Q: The target is a C2H2-type domain-containing protein from Nitrososphaerota: MELIRIRLNWRENATRLAAKLMERLAPLAIMPVIKHSEIVLDDTSAAEKPQLNQLYNLIPTLLRESGISYRSIRVFRDRIEVDDRKPARLSAEPELFICPHCGFVTPYEEEYWNHVKIHYIGF

The starting design is a 66-residue minibinder: SETEEELERLMEEVADENFEGEEYDEYFTALKIVFKKKGFHSPKFYKLIIRNLRDFLEFIRELRRD

Predicted starting complex, target first:
């Protein structure tokens, strides 16, 4: 199986995510390697290969810790694609999602929709 | 160990390279923290780090020769 890749739109965001991945994956002997705006997970020294579902569950947490705004995260056979927004340093007006029901605020569209669903609990 | 000394030399070499902006600072800081955690990593993993850092340096230096 080919190495897992994590693809982002912005190189600055990719390097920040790779730094967080380094802290979490290095104890497993997995090295995140930056190639432009793509992170390649070099697991050739690891006893256990990273699994896509584990990365999919981990990445949103790391994006939040890194302050990276994104629209979506998609999983493919050999890669994860993050639809990240322009780094805040390069943008004058970051996009925020505000719940019209309770005022909850997040820069993450996926988090926003997951929150908003709570207000529409069906019976 | 000999691999740890080689990694230290490569990290100094990376620090000496004149990167435009400071976009890699966070990444290499994370790498230094990983390196300093004694007993966390095998010599095999340190060799993997060394290989990838050499590839990175070669790439940057190739860009500068143009």
């Amino acid at each position: 199986m080919e190495l897992i890749r994590i693809r982002l739109n912005w190189r600055e965001n990719a390097t920040r995510l790779a730094a967080k991945l380094m802290e979490r994956l290095a104890p497993l002997a997995i090295m995140p390697v930056i190639k432009h705006s793509e992170i390649v997970l070099d697991d050739t020294s690891a006893a256990e290969k990273p699994q896509l579902n584990q990365l999919y569950n981990l990445i949103p947490t790391l994006l939040r810790e890194s302050g990276i705004s994104y629209r979506s995260i998609r999983v493919f056979r050999d890669r994860i694609e993050v639809d990240d927004r322009k780094p805040a340093r390069l943008s004058a007006e970051p996009e925020l999602f505000i719940c019209p029901h309770c005022g909850f605020v997040t820069p993450y569209e996926e988090e926003y929709w997951n929150h908003v669903k709570i207000h529409y609990i069906g019976f | 160990s000999e691999t740890e000394e080689e990694l230290e030399r490569l990290m100094e070499e990376v620090a000496d390279e004149n990167f435009e902006g400071e976009e890699y600072d966070e990444y290499f800081t994370a790498l230094k923290i990983v390196f300093k955690k004694k007993g966390f990593h095998s010599p095999k993993f340190y060799k993997l780090i060394i290989r990838n850092l050499r590839d990175f340096l070669e790439f940057i230096r190739e860009l500068r020769r143009d």

Where do they meet?

A: Binder helix 2 lies along the target's helical stretch from R11 to A26, while helix 3 covers target strand residues including M31, V33 and D42. Every structure and binding effect discussed here is computed, not measured.

Q: How does the candidate E26Y+L31V fare?

A: In helix 2, E26 forms a salt bridge with target R16, and L31 rests against target M22. The pair comes out far behind the start in the prediction, with no reliable placement on the target. Losing the charge pair or shortening the hydrophobic side chain could each be responsible.

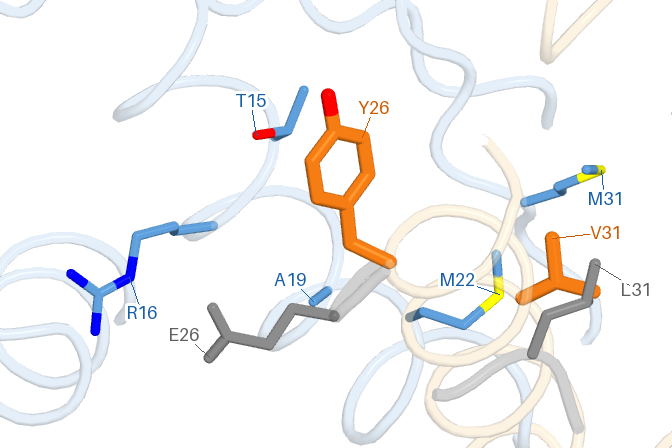
E26Y+L31V overlaid on the earlier pose, with old side chains gray, new ones orange, and target residues including R16 and M22 blue. Each close-up shows one of several predicted models, with close polar atoms joined by dashes; the text follows the consensus of the predictions, so the two can differ.

Q: What about L48I, in helix 3?

A: L48 touches target M31 and D42. Predicted binding is about the same, so the start remains the running best. Isoleucine keeps only the D42 contact, suggesting that leucine's exact shape matters little.

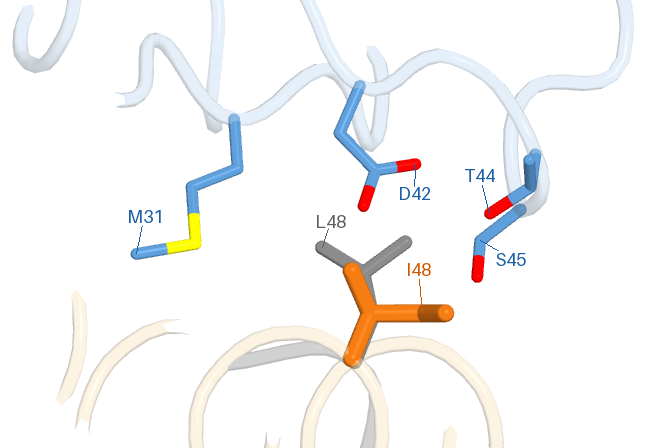
L48I beside target M31, D42, T44 and S45.

Q: And D66Q, at the binder's tail?

A: D66 has no lasting contact with the target. The prediction hardly moves, and the mutation is dropped. Glutamine finds no partner either.

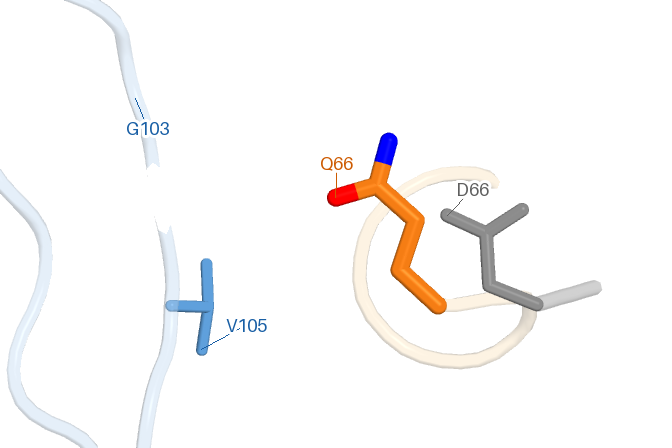
D66Q near target G103 and V105, with the old binder overlaid on the new pose.

Q: What does E23A+D55E do?

A: E23, in helix 2, pairs with target R11 and makes a backbone hydrogen bond to T15; D55, in helix 3, has no steady partner. Predicted binding is stronger, and this becomes the running best. A23 nestles against target E12, T15 and R16, while E55 reaches target V33 and forms a salt bridge with K35. Binder E22 also pairs with target R16. Alanine's close fit and glutamate's longer reach may both help, but their effects cannot be separated.

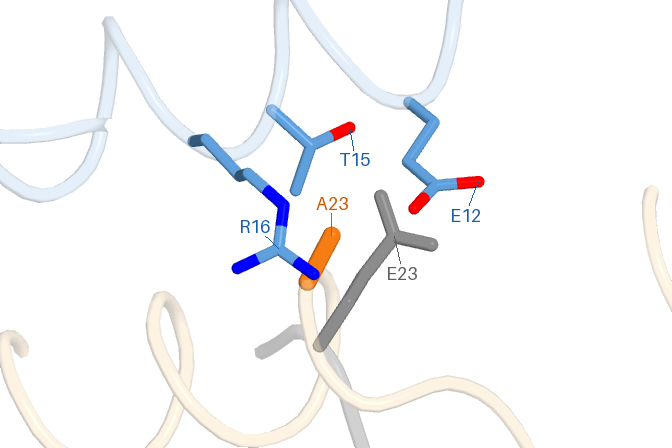
E23A against target E12, T15 and R16, with the old binder overlaid on the new pose.

Q: From there, what happens with L48R+F59L?

A: In helix 3, L48 now touches target A29 and M31, and F59 lies against target R11, I34 and H36. This is a far poorer predicted binder and is discarded. No dependable complex emerges, so contacts cannot show whether the added charge or the missing ring is responsible.

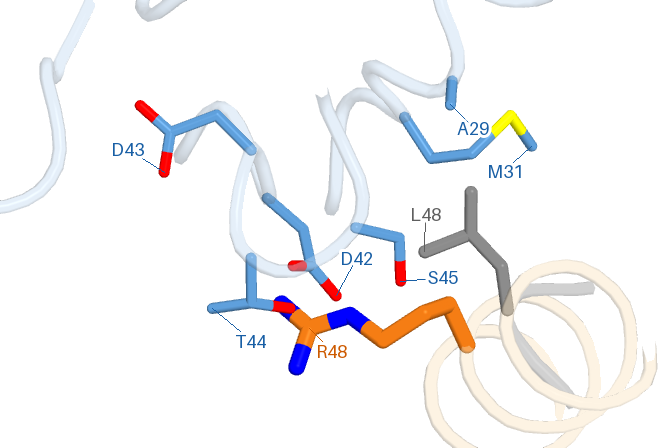
L48R overlaid on the earlier pose, near target A29, M31 and D42.

Q: How about N52Q?

A: N52, in helix 3, touches target M31 and hydrogen-bonds to the backbone of P32. Predicted binding is much weaker. Glutamine meets target M31 and V33, but farther along the helix, E55 loses target V33 and F59 loses target H36. The longer side chain may wedge the helix away from the strand.

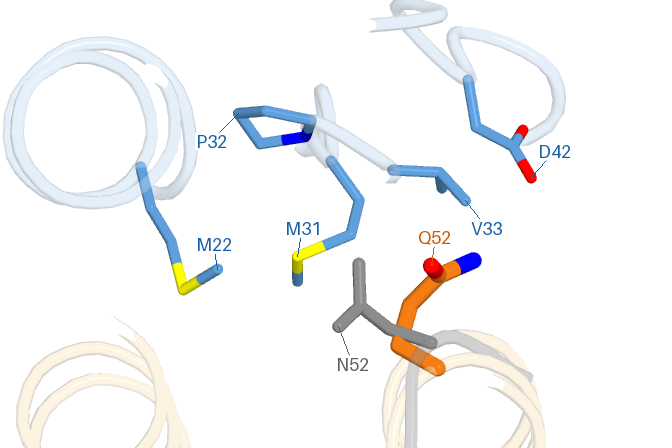
N52Q among target M22, M31, P32, V33 and D42.

Q: What comes of R51L?

A: R51, also in helix 3, forms a salt bridge with target D42 and a hydrogen bond with T44. The candidate comes out behind in the prediction. Leucine makes no stable contact, probably because it offers this polar patch neither charge nor hydrogen bonds.

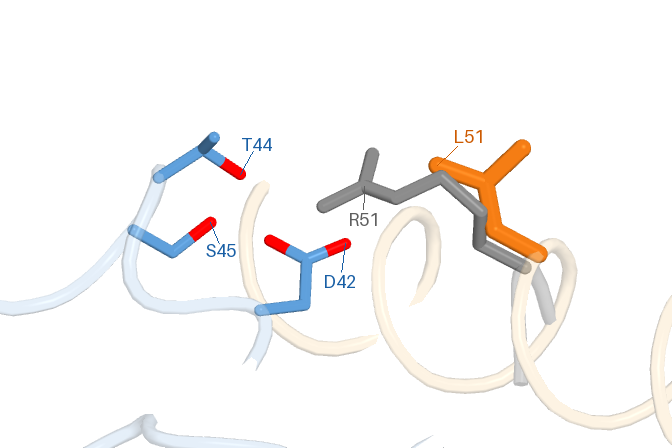
R51L facing target D42, T44 and S45.

Q: How about N52A?

A: The running best still has N52 against target M31, bonded to the P32 backbone. Alanine gives a better predicted binder and is carried forward. It keeps the M31 contact, while binder Y24, L31 and L48 gain target E12, M31 and D42, respectively. A small, helix-favoring residue seems to let the surfaces settle together, outweighing the lost hydrogen bond.

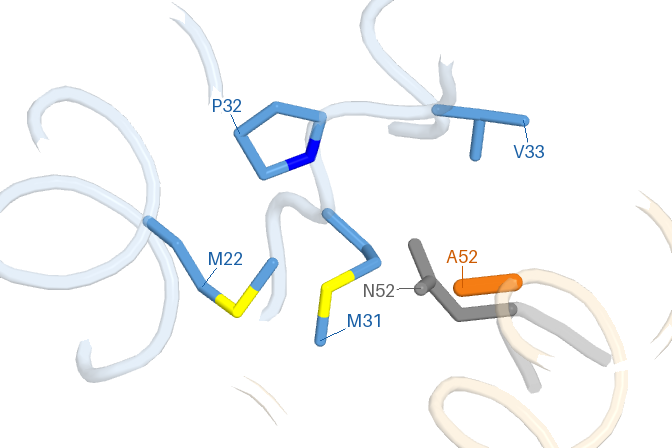
N52A among target M22, M31, P32 and V33.

Q: What does F59R do?

A: The F59 ring lies against target R11, I34 and H36. Predicted binding is weaker. Arginine touches target K35 and H36 instead, and binder L63 and D66 both lose target R11. The ring probably suits hydrophobic I34 better, and a positive charge may repel R11.

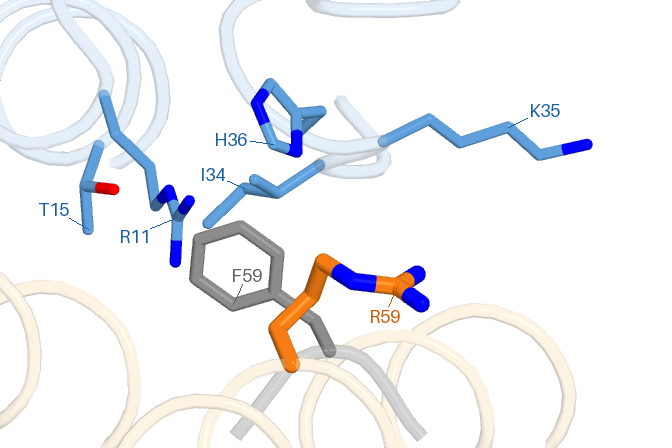
F59R near target R11, I34, K35 and H36.

Q: And L48R by itself?

A: L48 contacts target A29, M31 and D42. The candidate is level with the running best in the prediction and is not kept. Arginine forms a salt bridge with D42, perhaps offsetting the lost hydrophobic contacts. This casts suspicion on F59L in the earlier pair, although binder position 52 has changed since.

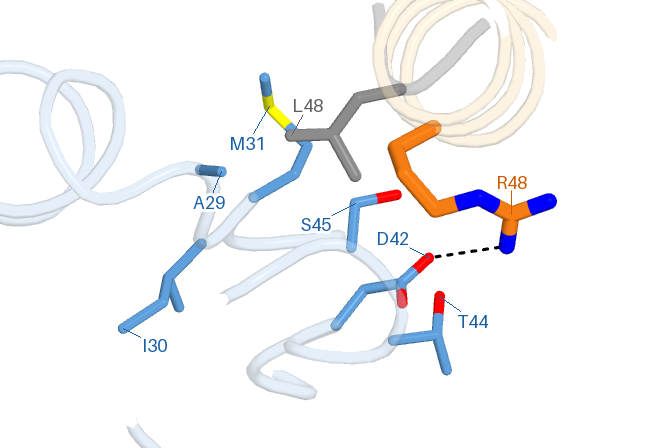
L48R beside target A29, M31, D42 and S45.

Q: How does A23G+A52V fare?

A: A23 sits against target E12, T15 and R16, and A52 against target M31. The pair falls far behind in the prediction. Glycine only grazes its neighbors, and binder E22 trades target R16 for R11; valine still touches target M31. Glycine may loosen helix 2, and branched valine may crowd the strand, but neither can be singled out.

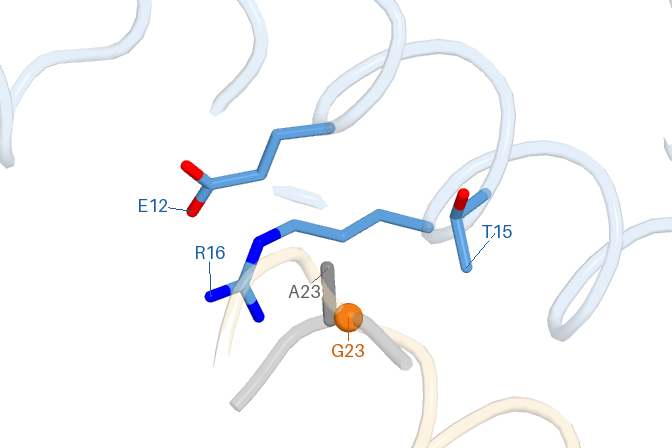
A23G against target E12, T15 and R16.

Q: What about K38F, in the loop between those helices?

A: K38 has no steady target partner. Predicted binding is essentially unchanged, so lysine stays. The new ring lies on target A26 and P27, but binder F40 loses P27, so one contact apparently just replaces another.

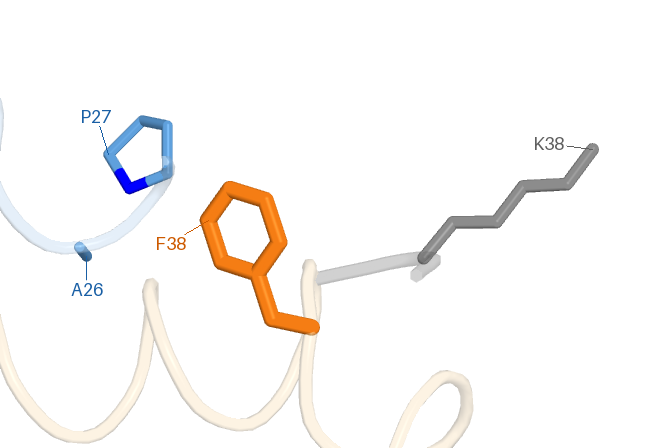
K38F by target A26 and P27, with the old binder overlaid on the new pose.

Q: What happens with Y24H+L31E?

A: In helix 2, Y24 touches target E12 and T15, and L31 touches target M22 and M31. Predicted binding is far weaker, with no trustworthy bound arrangement. Burying a charge between methionines is a plausible cause, though the histidine may contribute.

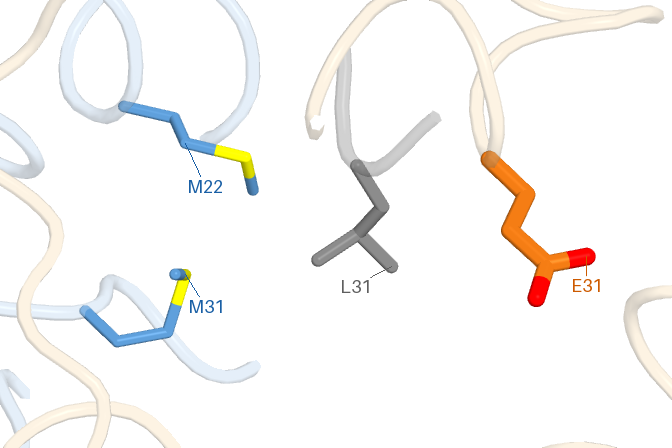
L31E overlaid on the earlier pose, beside target M22 and M31.

Q: And K44S?

A: K44, early in helix 3, touches target S45 and hydrogen-bonds to its backbone. The prediction is about even, and the running best stands. Serine scarcely reaches S45, so that contact appears dispensable.

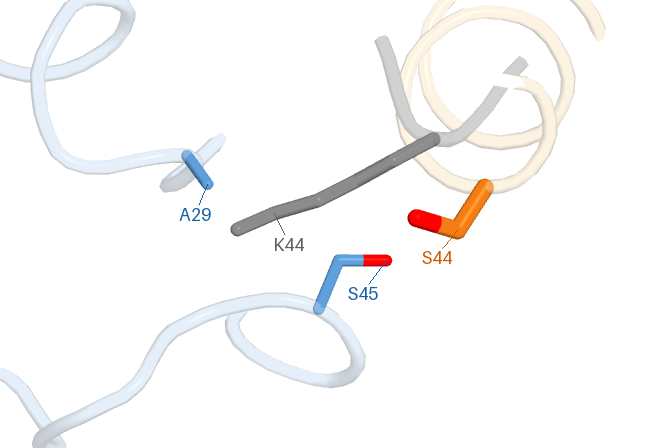
K44S near target A29 and S45.

Q: What does D66Q do in the current design?

A: Here D66 forms a salt bridge with target R11. Predicted binding holds steady, and aspartate stays. Glutamine only brushes R11; a charge pair at a probably flexible chain end may be worth little.

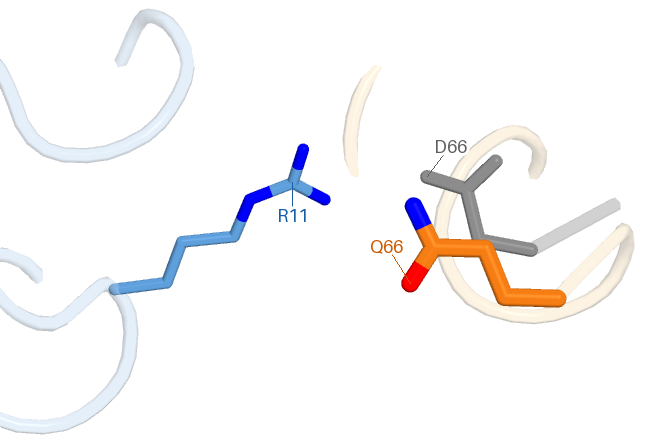
D66Q beside target R11.

Q: How about L48Q?

A: L48 still rests on target A29, M31 and D42. The candidate is neither a better nor a poorer predicted binder and is not adopted. Glutamine hydrogen-bonds to the target backbone at A29, D42 and S45, but loses M31, while binder R51 loses its bond to target T44. The gains and losses seem to cancel.

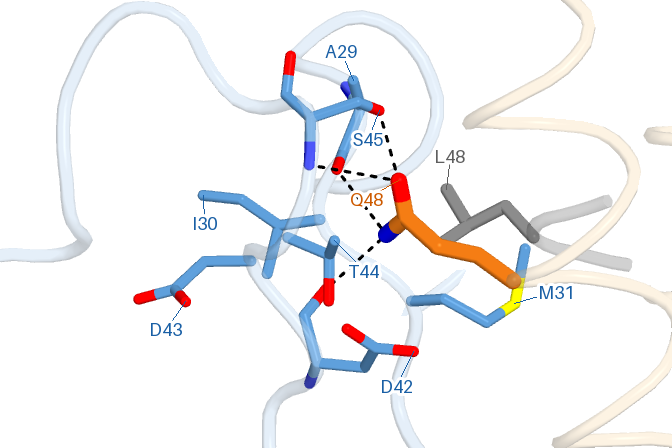
L48Q among target A29, M31, D42, T44 and S45.

Q: Which design is best overall?

A: The one carrying E23A+N52A+D55E, which comes out far ahead of the start in the prediction and has a confidently modelled interface: SETEEELERLMEEVADENFEGEAYDEYFTALKIVFKKKGFHSPKFYKLIIRALREFLEFIRELRRD

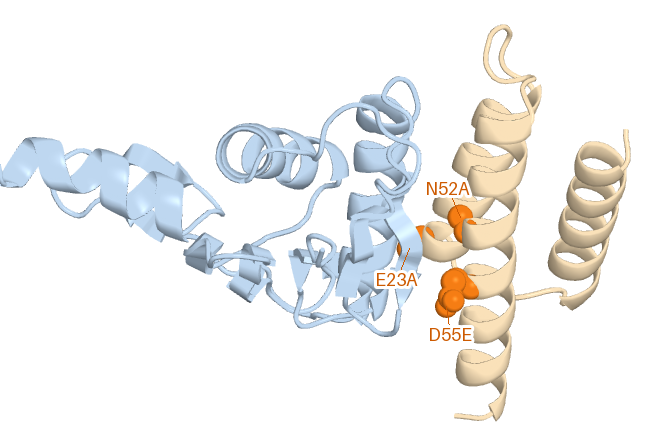
The final complex, with the target pale blue, the binder pale orange and the mutated side chains as orange spheres.

Q: So what does this target want from a binder?

A: The predictions favor a hydrophobic center over target M22 and M31, supplied by binder Y27, A30, L31 and V34, although the case for these rests mostly on contacts. On helix 3 they favor a small alanine at 52, arginine at 51 for target D42 and T44, and phenylalanine at 59 for target R11, I34 and H36. Binder A23 and E55 are favored as a pair, and acidic E22 and E26 meet target R16.

Binder positions 38, 44, 48 and 66 tolerate the single mutations tried, without gain. The predictions argue against a longer side chain at 52, leucine at 51 and arginine at 59. On evidence from paired mutations only, they also warn against glycine at 23, losing the acid at 26, and shrinking or charging position 31.